The target was a DUF1573 domain-containing protein from Bacteroidota.

Target sequence: MKKLFSILAMVFGLSLGLSAQESTIPNPDPNAPDIKFENETLDYGVIEFDANGIREFKFTNTGKTPLTITSVTGECGCTATTIDGKPGWPQEPILPGKSGVIKVKYDTKREGRFEKNVTVASNAKFATKKIRIKGEIKAKPATGEN

Starting minibinder sequence: ESAKEILQKMLKAMEKEYIAMTNAMTEIAEKIEKNNKNDDDDVDELIFEYMMLARMQSELRRMIQEVSELLKALD

All structures and binding changes described here were predicted by computation, not observed in experiments.

The first design combined the binder substitutions E15L, E33F, L60V and Q65F, and it scored below the starting sequence. On the binder's second helix, Q65 had hydrogen-bonded to target S23 and the backbone of target I25, whereas phenylalanine only rested against target I25 and P26. L15 and F33 kept their predecessors' partners, and position 60 had no stable contact. The lost hydrogen bonds were a plausible cause, though no substitution was isolated.

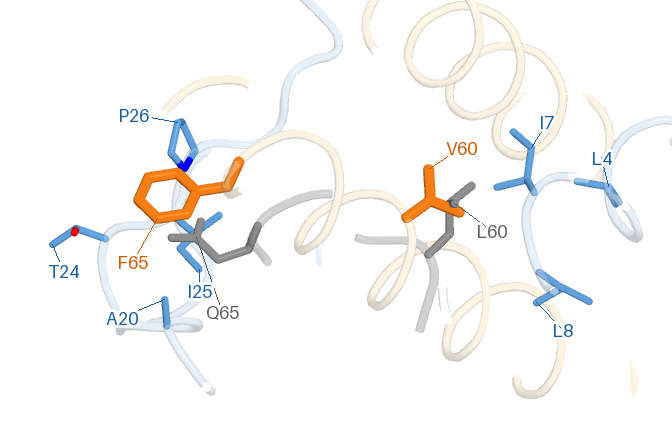
Q65F and L60V are shown with target residues including I25 and P26, with old side chains in gray, new ones in orange and the target in blue. Here and below, any dashes link polar atoms that lie close in one sampled model; the text goes by what most predictions agree on, which may be fewer bonds.

Y18Q with M63F also underperformed the starting design in silico. On the first helix, Y18 had hydrogen-bonded to target N27 and lain against N27 and P28, but the smaller glutamine retained only P28. Binder position 63 shifted from target V11 to L14, while binder E66 and V67 lost their contacts, so either substitution could have contributed.

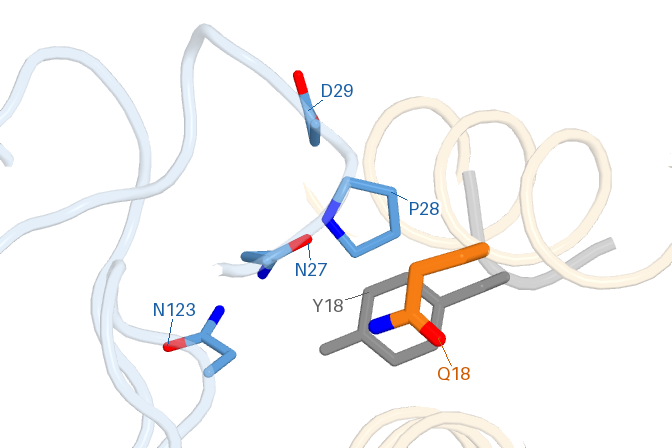
Y18Q is shown beside target N27, P28, D29 and N123.

Pairing Y18F with A29S gave a predicted loss relative to the start. Phenylalanine preserved the ring's contact with target N27 and P28 but lacked the hydroxyl needed for the hydrogen bond to N27. Binder S29 still met target P66 and P93, placing a polar group against nonpolar proline rings. Removing one hydroxyl and adding the other may each have carried a cost.

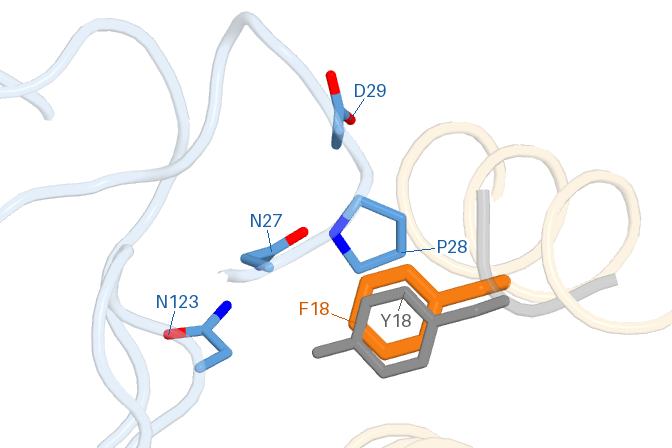
Y18F appears with target N27, P28, D29 and N123.

The design carrying A54Q and R61Y ranked far worse than the start. Binder R61 had lain against target N27 and A127 and hydrogen-bonded to the backbone of target A124 and K125, while binder A54 grazed target T68. The variant could not be placed reliably, leaving its contacts unknown. Tyrosine probably could not reproduce arginine's spread of hydrogen-bond donors, and glutamine may have crowded position 54.

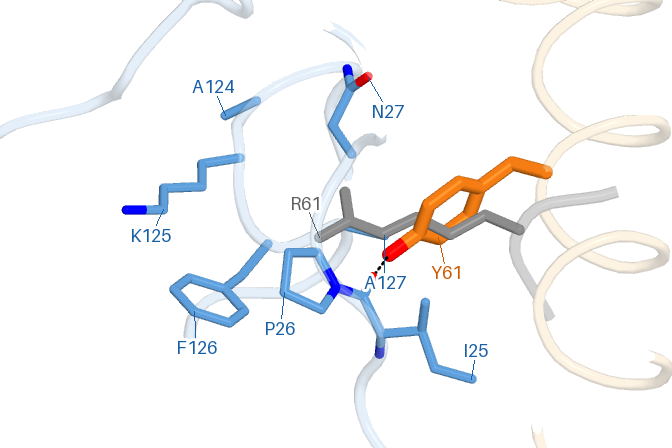
R61Y is shown among target residues including N27, A124, K125 and A127.

With R61L and Q65I, predicted affinity decreased sharply from that of the starting design. Leucine retained only target A127 and isoleucine only target S23, and neither aliphatic side chain could supply the earlier hydrogen bonds. Contacts also shifted elsewhere, with binder A29 leaving target P93 and binder M51 reaching target E92. This suggested that the polar side chains had helped to position the binder.

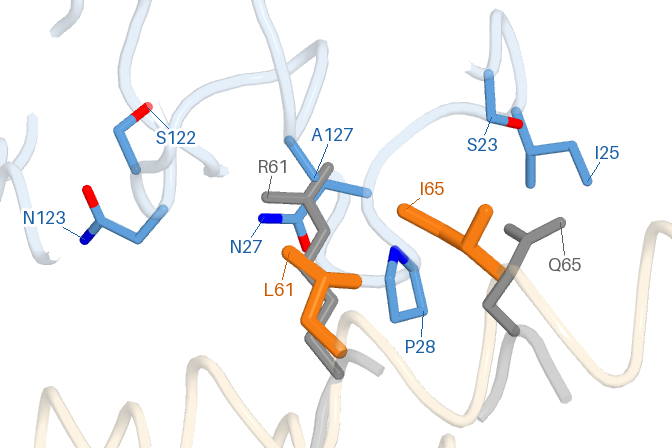
R61L and Q65I are drawn with target residues including S23, I25, N27 and A127.

Y18W together with A54R scored far below the start. No dependable arrangement of the complex emerged. Tryptophan replaced the tyrosine that had bonded to target N27 with a larger ring lacking its hydroxyl, and arginine put a long, charged side chain where alanine had just reached target T68. Crowding at either site was a possible explanation.

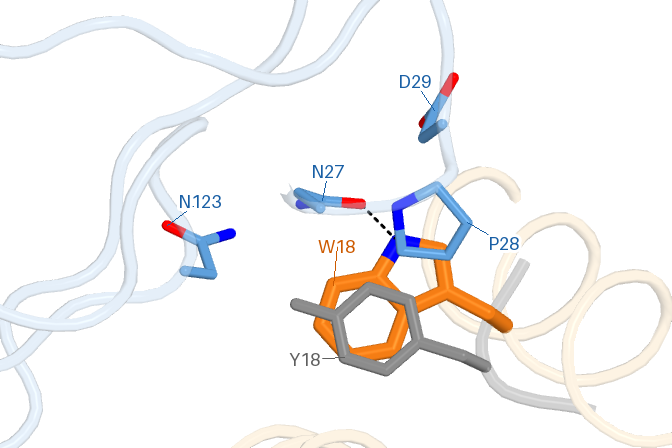
Y18W is displayed alongside target N27, P28, D29 and N123.

T22S and K72Q produced a predicted gain over the start. On the first helix, T22 had leaned against target T65, whereas serine hydrogen-bonded to target D29, whose carboxylate is a good acceptor for a hydroxyl. Q72 brushed target I25, where lysine had made no stable contact, and binder R61 added a bond to the backbone of target S122. The new hydrogen bonds may have outweighed binder E66's lost contact with target S15. Both substitutions were carried forward in the best design so far.

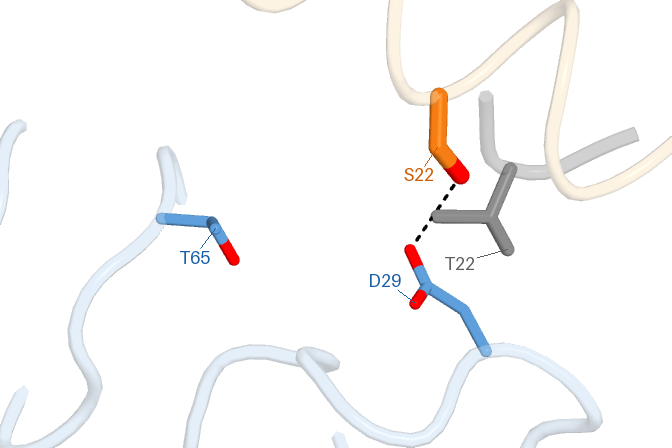
T22S is shown with target D29 and T65.

Adding A54G and L70Q led to a large predicted loss against the best design so far. Binder A54 had by now settled against target T68, but glycine only skimmed target T70, and binder M51 also lost T68. Q70 made a marginal contact with target L14, where leucine had held none steadily. Glycine removed a contacting methyl group and may have loosened the helix, although L70Q could have shared responsibility.

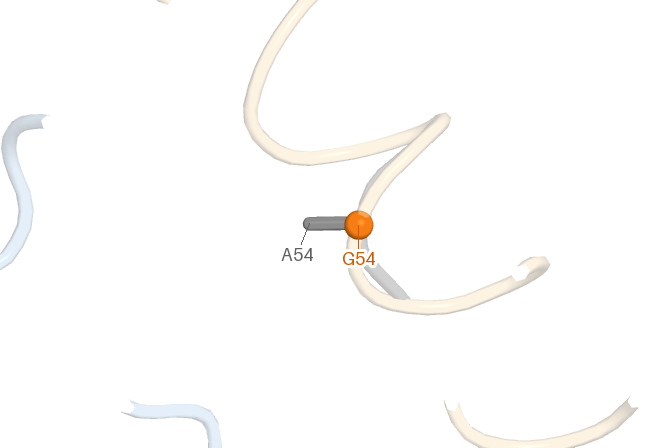
A54G is shown with the old binder laid onto the new pose and no target residue near enough to draw.

E15K with E33F scored about level with the best design so far and was not retained. Lysine met target P28 as glutamate had, and phenylalanine added target P93 to the existing contact with target L95. Unless opposing effects cancelled, neither the charge reversal nor the extra nonpolar contact mattered much.

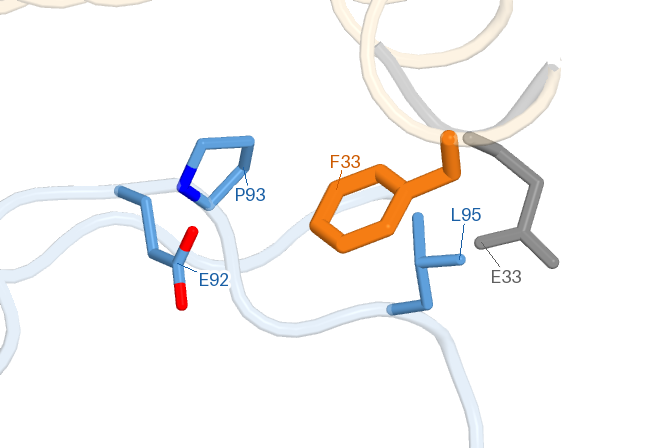
E33F appears with target E92, P93 and L95, with the old binder superimposed on the new pose.

A design with M51F and E69T ranked worse than the best design so far. Phenylalanine kept methionine's contacts with target T68, Q91 and E92, but its binder neighbours I47 and A54 lost target E92 and T68, respectively. Threonine gave up glutamate's faint contacts around target S23. The rigid ring may have fitted less well than flexible methionine, though its effect was not separated.

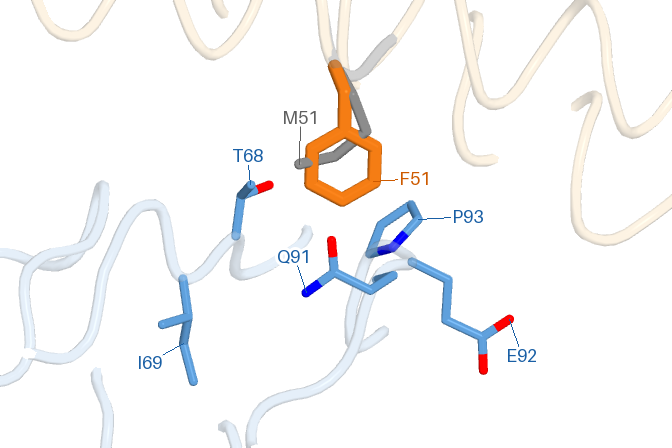
M51F is drawn with target residues including T68, Q91 and E92, with the old binder laid onto the new pose.

The combination of A3M, Y18E, A54L and A73V underperformed the best design so far by a wide margin in silico. Its placement was too uncertain to assign contacts. Binder A3 and A73 had not engaged the target steadily, so suspicion fell on the other sites. Glutamate replaced the ring covering target N27, P28 and D29 with a charge that D29 might repel, while leucine added bulk beside target T68.

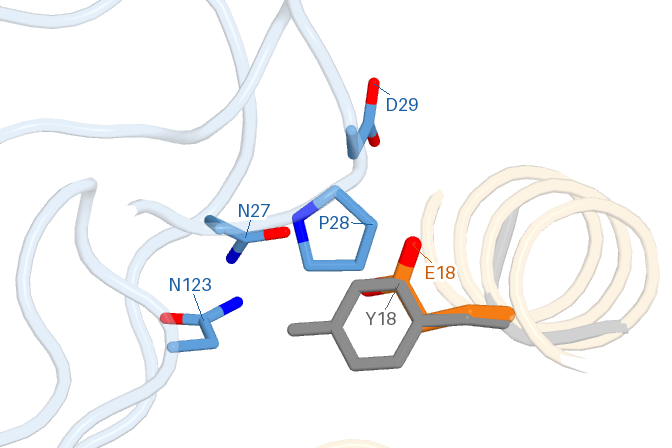
Y18E is shown near target N27, P28, D29 and N123, with the variant laid onto the earlier design's pose.

With D44K and Q65E, predicted affinity increased over the best design so far. Binder position 44 had no stable target contact before or after, and E65 stayed against target S23 and I25 without glutamine's hydrogen bond to S23. The contacts therefore did not explain the gain. Both substitutions were carried forward.

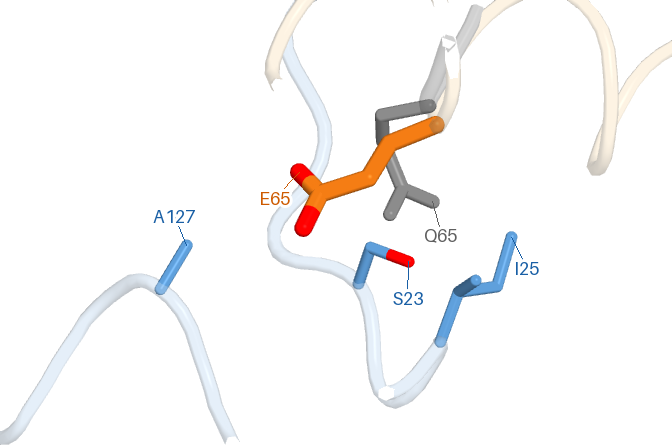
Q65E appears beside target S23, I25 and A127, with the old binder superimposed on the new pose.

L7V, M14I, A54Q and R61A together scored far below the best design so far. Previously, binder L7 had grazed target L14, binder M14 had met target V11, and binder A54 had rested on target T68. The variant yielded no trustworthy complex. Alanine could not replace arginine's bonds to the backbone of target S122, A124 and K125, making R61A a likely but unproven contributor.

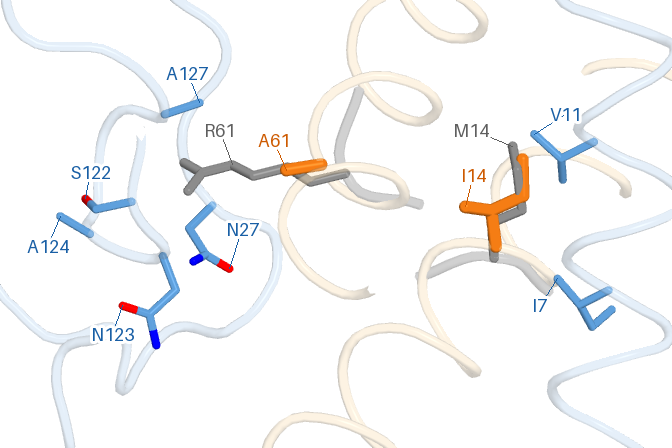
R61A and M14I are shown with target residues including V11, N27, S122 and A124, with the variant laid onto the earlier design's pose.

M21H and V67A brought a predicted loss relative to the best design so far. Histidine lost methionine's slight contact with target L4, and position 67 had no stable partner in either design. Nearby, binder M63 and E66 lost target V11 and L18, respectively, so the cost may have been indirect.

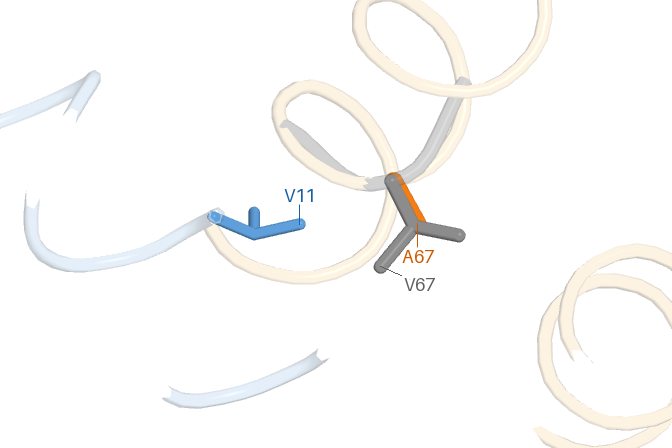
V67A is drawn with target V11, with the old binder laid onto the new pose.

The pair R61K and E69S ranked far worse than the best design so far. Lysine kept the positive charge but left the backbone of target S122, A124 and K125, bonding instead to target S23 and the I25 backbone and touching P28. Serine lost glutamate's contact with target I25. Although E69S may have contributed, the result suggested that arginine's branched guanidinium group offered something that charge alone did not.

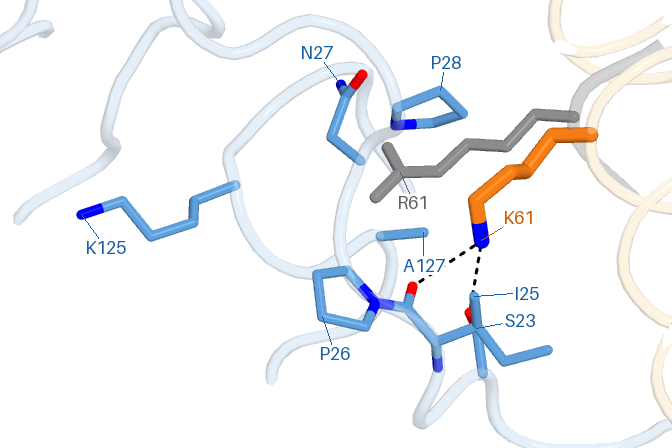
R61K is shown among target residues including S23, I25, P28 and K125.

A design combining E15Q, N35A, N36K and F48K outperformed the best design so far in silico. Binder N36 had lacked a stable partner, whereas the longer, positively charged lysine formed a salt bridge with target E92. Q15 retained target P28, positions 35 and 48 remained without steady contacts, and binder M10 gained target L8. The salt bridge offered the most direct explanation, although it was not tested alone. All four substitutions were carried forward.

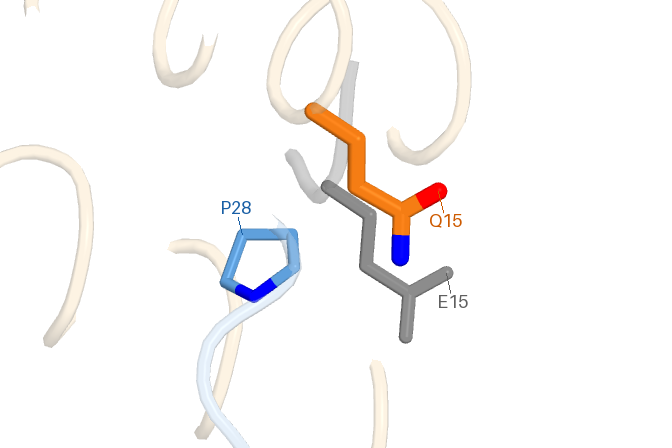
E15Q is shown next to target P28.

I47H with E69M scored below the best design so far. Histidine kept isoleucine's contact with target E92 and added a hydrogen bond to the backbone of target Q91, while methionine sat more firmly against target I25 than glutamate had. However, binder I32 lost target P93 and binder M51 lost target E92. The local additions may not have compensated for this disturbed packing.

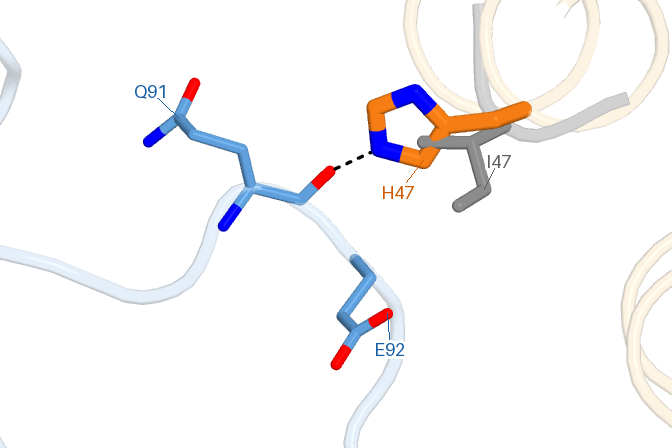
I47H appears with target Q91 and E92.

The best design overall carried E15Q, T22S, N35A, N36K, D44K, F48K, Q65E and K72Q. It ranked far better than the start, and its interface was predicted with confidence.

Final sequence: ESAKEILQKMLKAMQKEYIAMSNAMTEIAEKIEKAKKNDDDDVKELIKEYMMLARMQSELRRMIEEVSELLQALD

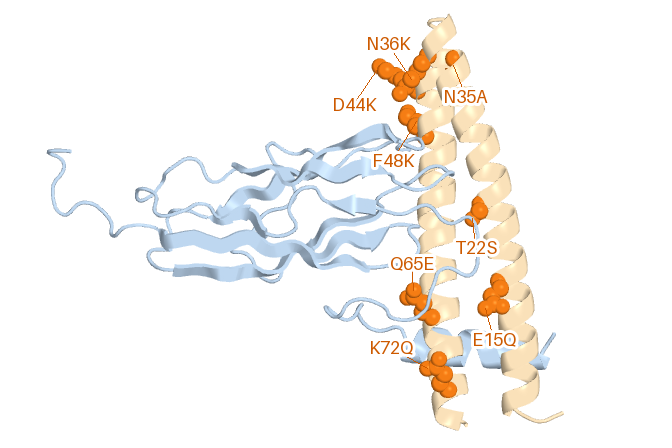
The final complex is shown with the target in pale blue, the binder in pale orange and the side chains that differ from the start as orange spheres.

Taken together, the predictions favored a binder that met the target's loops with well-placed hydrogen bonds and close packing, although every substitution was assessed alongside others. The most consistent preferences were for arginine at binder position 61, bonding to the backbone of target S122, A124 and K125; tyrosine at 18, bonding to target N27 and covering P28; and alanine at 54, against target T68. Every design that replaced any of these ranked worse, and far worse whenever position 54 or 61 was involved.

Around these residues, the predictions favored serine at binder position 22 facing target D29, lysine at 36 facing target E92, and a polar side chain at 65, where glutamate hydrogen-bonded to target S23 in the final complex. Binder A29, I32, I47, Y50 and M51 supplied largely nonpolar packing across target P66, T68 and Q91 to P93, while position 15 appeared tolerant. The changes to avoid were replacing R61 or Y18 even with close chemical relatives, enlarging or shrinking A54, making position 65 hydrophobic, and adding a local contact at the expense of neighbouring packing.